Client: The target is a DUF3775 domain-containing protein from Pseudomonadota.

Its sequence is: MLKALRTEDALAIAEVSRRRSRDEQAMAQYLGIGRGRAPVKEAPLEGTLLRRSDALDLEAFESEERQRLEAAIAQLSPEARRELIALIWLVQRPLLSFEAALRRTRRIPQTAQTSYLMGIRLERYIAEGLCKLGRSGA

The starting minibinder is: ERERIREAFERAEREIIARILVFLYFYSSSSDSESESESESESALPIDPESLLDNMIKLFLLKKLLQ

Consultant: All structures and binding changes here come from computation, not measurement.

Client: What do S51L and K58I do in the binder's third helix?

Consultant: The predicted effect is negative, so the start remains the baseline. Both trade polar side chains for hydrophobic ones, but neither design docks convincingly, leaving the comparison uncertain and unexplained.

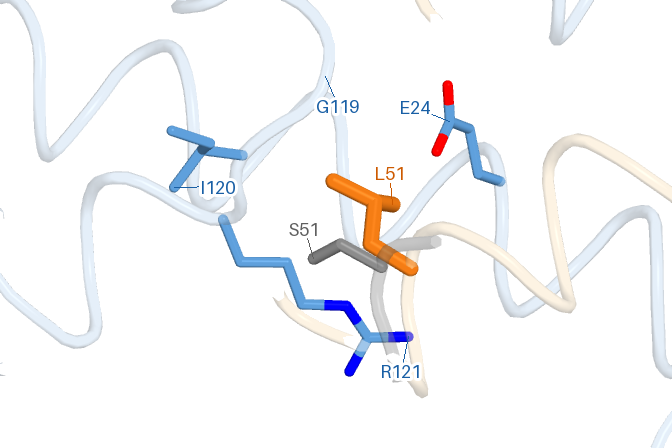
S51L near target Gly119, Ile120 and Arg121, with the old side chain gray, the new one orange and target residues blue. Throughout, dashed lines are the polar contacts of just the one model drawn; the text counts only contacts that most of the models share.

Client: And L59F with L61F, in the same helix?

Consultant: They are predicted to strengthen binding and enter the baseline. A credible complex appears, with binder Phe61 against the target's Leu31, Ile33 and Phe61, while binder Phe59 finds no consistent partner. An aromatic ring plausibly suits that hydrophobic patch, though neither substitution is isolated.

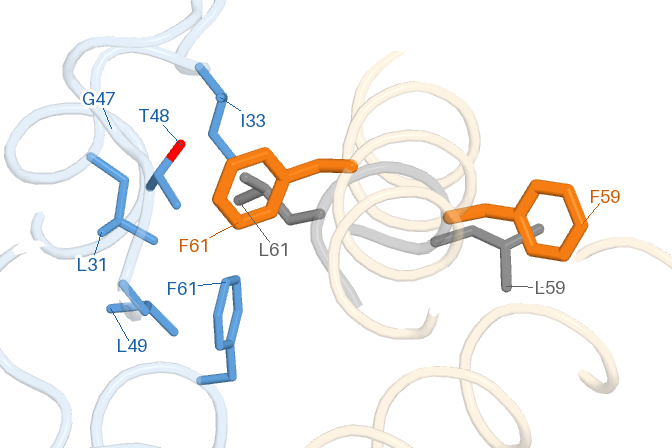
L61F and L59F with target Leu31, Ile33 and Phe61.

Client: What about A18Q in the first helix?

Consultant: It is predicted to be severely damaging. Binder Ala18 nestles against target Ser115 and Tyr116, and glutamine leaves no reliable docking. There is probably room only for a small side chain.

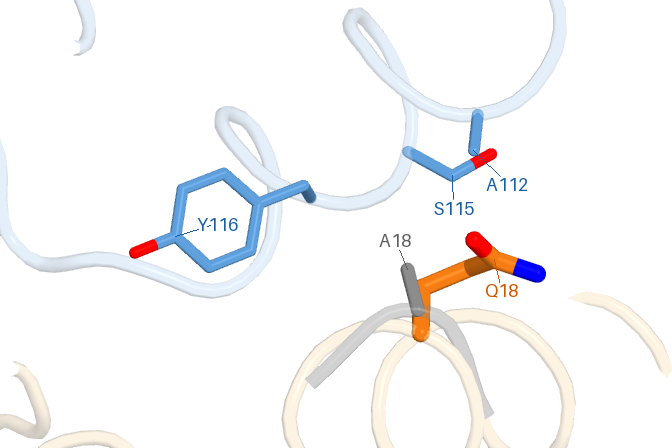
A18Q with target Ala112, Ser115 and Tyr116.

Client: How do V22L and I57R fare?

Consultant: The pair is computed to be unfavorable, and the binder's placement becomes uncertain. Its Val22 fits among target Trp89, Ile108 and Tyr116, where leucine may be too large. Its Ile57 lies against target Ile33 and Arg35, where arginine could meet repulsion.

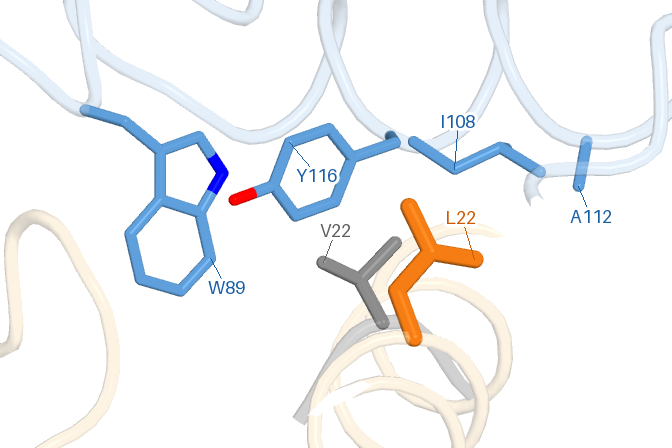
V22L with target Trp89, Ile108 and Tyr116.

Client: Suppose we combine F26L, D32E and E42G?

Consultant: This candidate is predicted to boost binding and becomes the baseline. Binder Phe26 contacts target Trp89, Arg93, Leu96 and Arg104, whereas leucine keeps only Trp89. The binder's loop residue 32 retains its salt bridge to target Arg107, and its position 42 has no lasting contact either way. These contacts don't explain the gain.

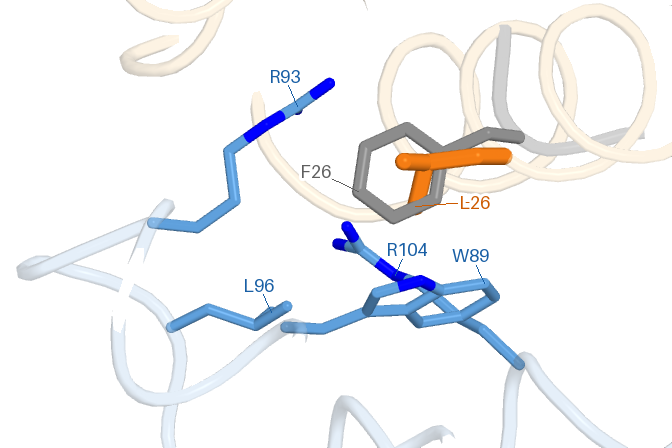
F26L with target Trp89, Arg93, Leu96 and Arg104.

Client: What follows from R4W, A8H and V22I, all in the first helix?

Consultant: They are predicted to weaken binding sharply, and no dependable complex remains. Tryptophan cannot reproduce binder Arg4's salt bridge to target Glu59. Histidine may crowd target Glu62, beside binder Ala8, while isoleucine adds bulk against target Trp89, Ile108 and Tyr116. Any of these could be responsible.

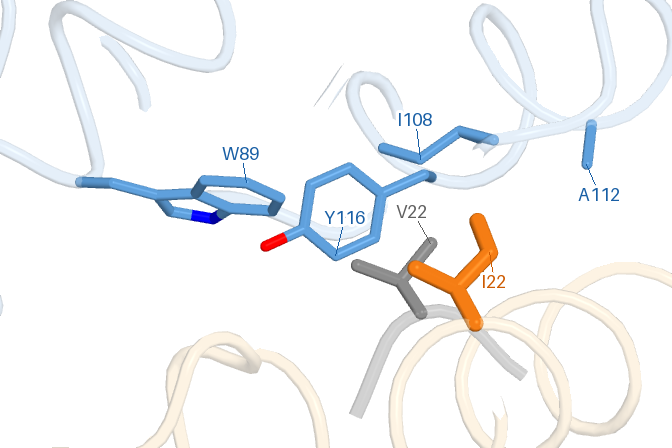
V22I with target Trp89, Ile108 and Tyr116.

Client: And E15D, R19Q and F61L?

Consultant: The predicted effect is strongly negative, with the docking now doubtful. Binder Glu15 pairs with target Arg66, and binder Arg19 hydrogen-bonds to the backbone of target Gly119; shorter side chains may reach neither. Leucine also removes the ring from the target's Leu31, Ile33 and Phe61 patch.

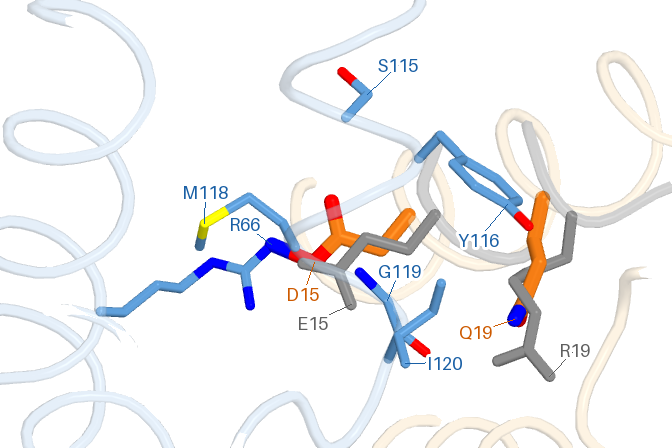
E15D and R19Q with target Arg66, Tyr116 and Gly119.

Client: What happens with S43Y and P46N in the second helix?

Consultant: They are predicted to be advantageous and are carried forward. Binder Ser43 only grazes target Arg93, but tyrosine covers target Trp89, Arg93 and Leu96 and hydrogen-bonds to Arg104. Binder position 46 loses its backbone hydrogen bond to target Gln92, and binder Asp48 loses bonds too, while binder Ala44 gains contact with target Trp89 and Tyr116. The tyrosine's broad contact is a likely, though unisolated, cause.

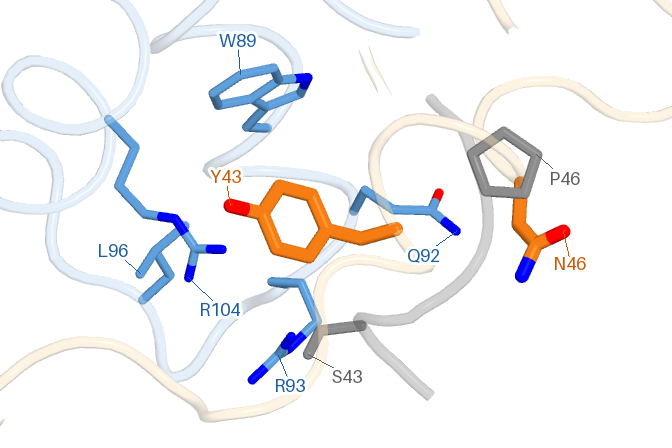
S43Y and P46N, with the old binder overlaid on the new pose, beside target Trp89, Gln92, Arg93 and Arg104.

Client: How about R11K, R19A and A44G?

Consultant: Together they are computed to be highly unfavorable, with no trustworthy binding arrangement. Lysine keeps the charge of binder Arg11 but may pair differently with target Glu62. Alanine cannot make binder Arg19's hydrogen bond to target Gly119, and glycine removes the methyl group resting on target Trp89 and may loosen the second helix.

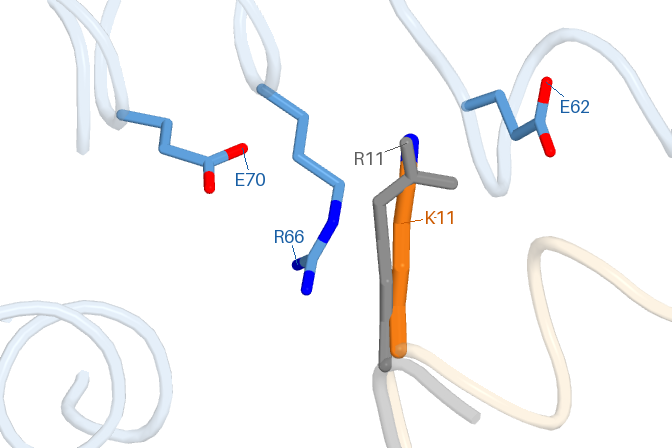
R11K with target Glu62, Arg66 and Glu70.

Client: And A18K, A44V and K58I?

Consultant: This set is predicted to diminish binding greatly, and the complex becomes ill-defined. Both binder alanines sit close to target aromatics, Ala18 by Tyr116 and Ala44 by Trp89, so larger replacements may clash. Binder Lys58, lying along target Phe61, also gives way to a branched, uncharged residue.

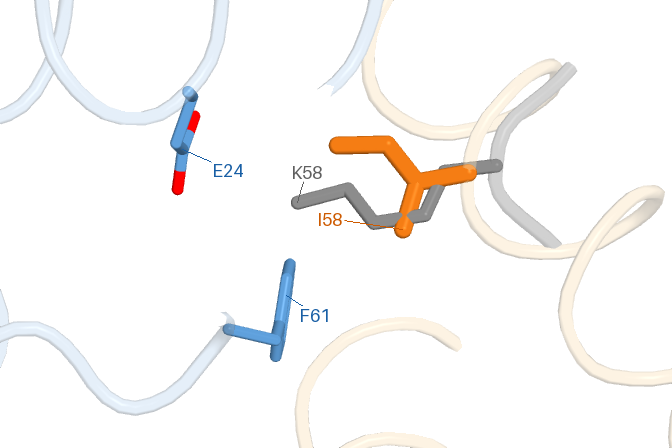
K58I with target Glu24 and Phe61.

Client: What does R4K do alone?

Consultant: It is predicted to be tolerated, with essentially no change, so the baseline stands. Either long, positive side chain rests against target Leu58.

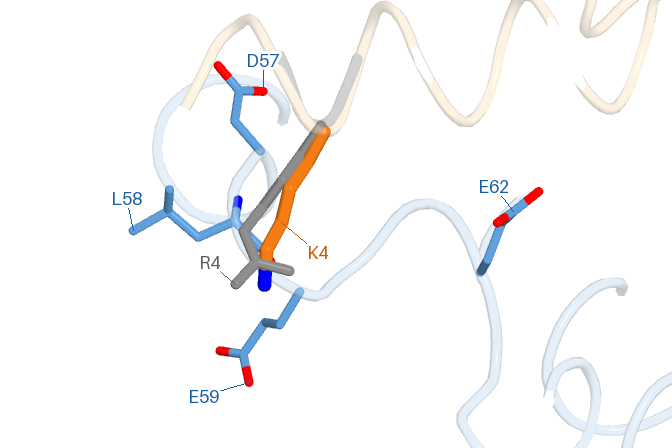
R4K with target Leu58, Glu59 and Glu62.

Client: What about E34D and D48E in the binder's loops?

Consultant: Although both preserve charge, they are predicted to be very damaging, and a credible fit is lost. Binder Glu34 has no regular partner, but binder Asp48 forms a salt bridge with target Arg121 and hydrogen bonds with its backbone and with Tyr125. An extra methylene may upset that geometry.

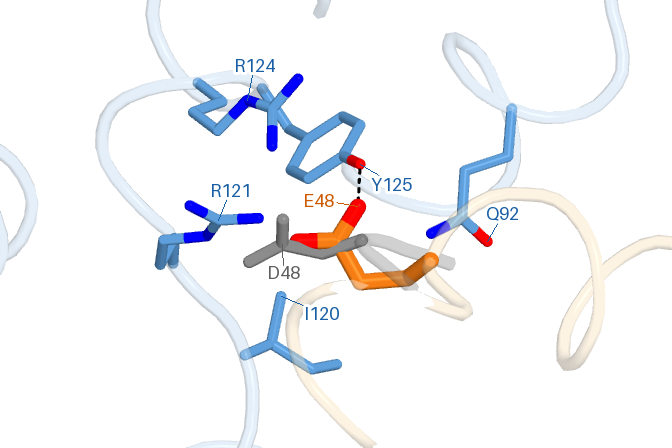
D48E with target Arg121, Arg124 and Tyr125.

Client: And E1Q at the binder's N-terminus?

Consultant: It is computed to be favorable and joins the baseline. Glutamate skims target Leu58, while glutamine brushes target Ala55 and Glu59, and binder Arg4 gains a salt bridge to Glu59. Removing a negative charge near that acidic residue may ease the pairing.

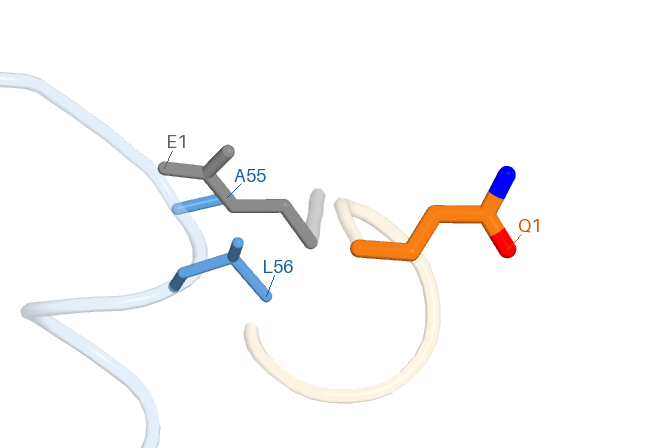
E1Q with target Ala55 and Leu56.

Client: How do S29E and L65I compare?

Consultant: The predicted effect is neutral, and they are not kept. Binder residue 29 still leans on target Arg107, with no salt bridge appearing. Binder residue 65 merely shifts a faint contact from target Leu58 to Leu56.

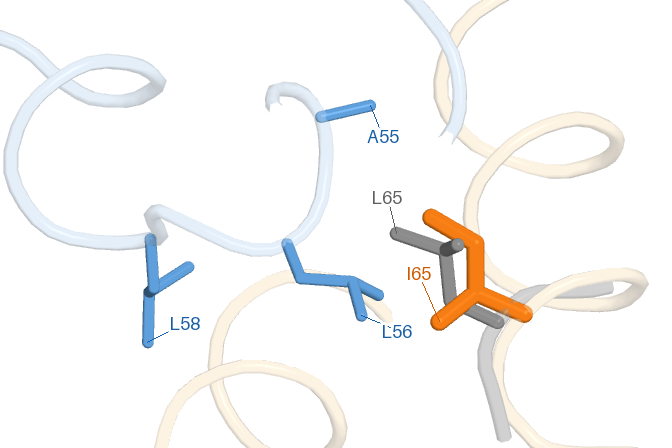
L65I with target Ala55, Leu56 and Leu58.

Client: What comes of E40L, I47T and K58R?

Consultant: They are predicted to weaken binding substantially. Binder Ile47 reaches from a loop in among target Ile88, Gln92, Ile120 and Tyr125, whereas the smaller, polar threonine just grazes Gln92. Binder positions 40 and 58 also lose their salt bridges to target Arg93 and Glu62, respectively, so the blame may be shared.

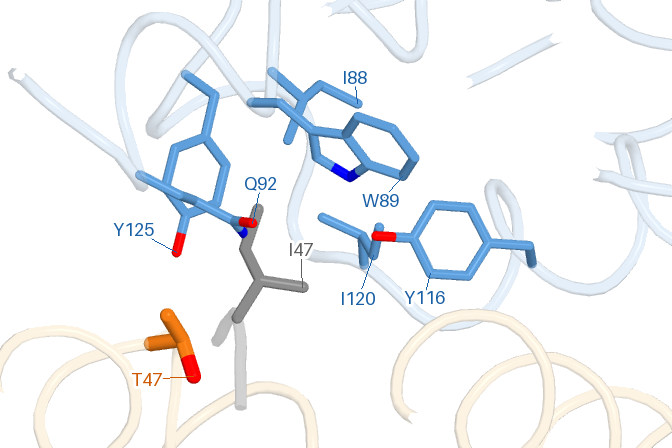
I47T with target Ile88, Gln92, Ile120 and Tyr125.

Client: And I5L, I47A and K58S?

Consultant: This combination is computed to be deeply unfavorable. Binder Leu5 sits more fully against target Leu58, but binder Ala47 keeps only a backbone hydrogen bond to target Gln92, and binder Ser58 cannot form the salt bridge to target Glu62. Vacating the hydrophobic pocket is plausibly costly.

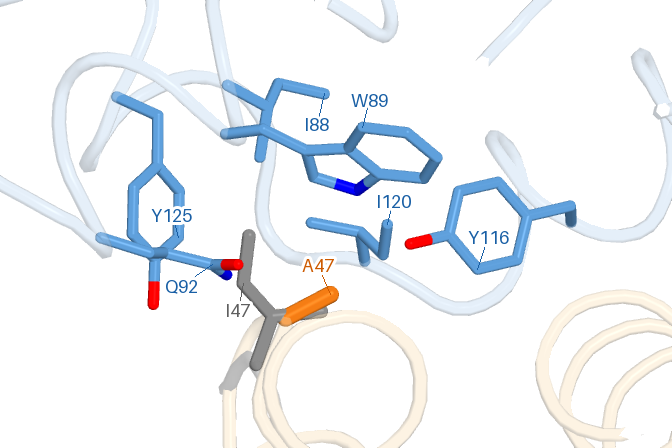
I47A with target Ile88, Gln92, Ile120 and Tyr125.

Client: What about A44R with I47H?

Consultant: They are predicted to diminish binding severely, and the binder shifts position. Its Arg44 loses alanine's contacts with target Trp89 and Tyr116, its His47 touches only target Gln92, and its Tyr43 leaves Trp89. New polar contacts form elsewhere, but these largely hydrophobic sites seem poorly suited to polar replacements.

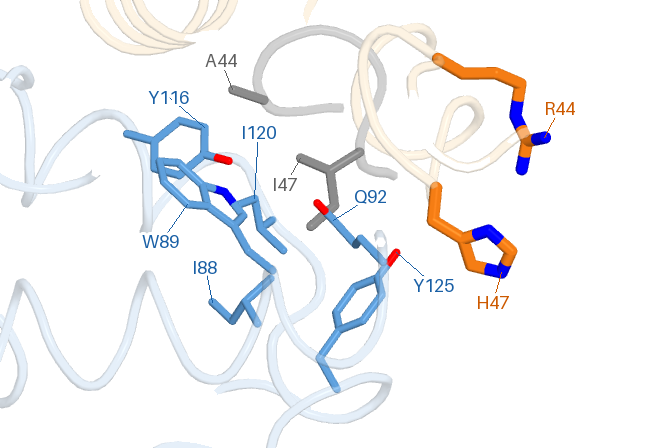
I47H and A44R with target Ile88, Trp89, Tyr116 and Tyr125.

Client: Which design comes out best overall?

Consultant: The one carrying E1Q, F26L, D32E, E42G, S43Y, P46N, L59F and L61F. It is predicted to bind far better than the start, through a confidently modelled interface.

Its sequence is: QRERIREAFERAEREIIARILVFLYLYSSSSESESESESESGYALNIDPESLLDNMIKFFFLKKLLQ

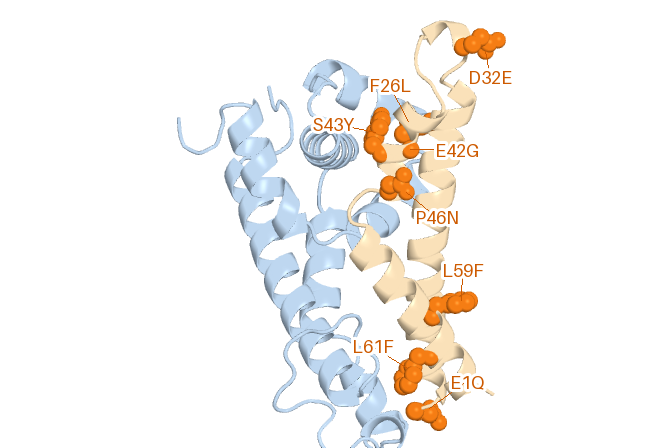
The final complex, with the target pale blue, the binder pale orange and side chains that differ from the start as orange spheres.

Client: So what does this target want from a binder?

Consultant: The predictions favor hydrophobic side chains of well-matched size. On the binder, that means Ile47 in the pocket lined by target Ile88, Ile120 and Tyr125, Val22 and Tyr43 around target Trp89, Phe61 against target Ile33 and Leu58, and small alanines at 18 and 44.

They also favor complementary charges. Binder Glu15, Glu40, Asp48 and Asp54 meet target Arg66, Arg93, Arg121 and Arg35, respectively, with binder Glu50 joining the arginine cluster. Binder Arg4, Arg11 and Lys58 face target Glu59 and Glu62, and binder Arg19 reaches the backbone of target Gly119.

The predictions argue against bulk at binder positions 18, 22 and 44, small or polar residues at 47, altered reach at 15, 19 and 48, and a negative charge at 1. Only the warnings at 1 and 18 rest on lone substitutions; the others are inferred from combinations.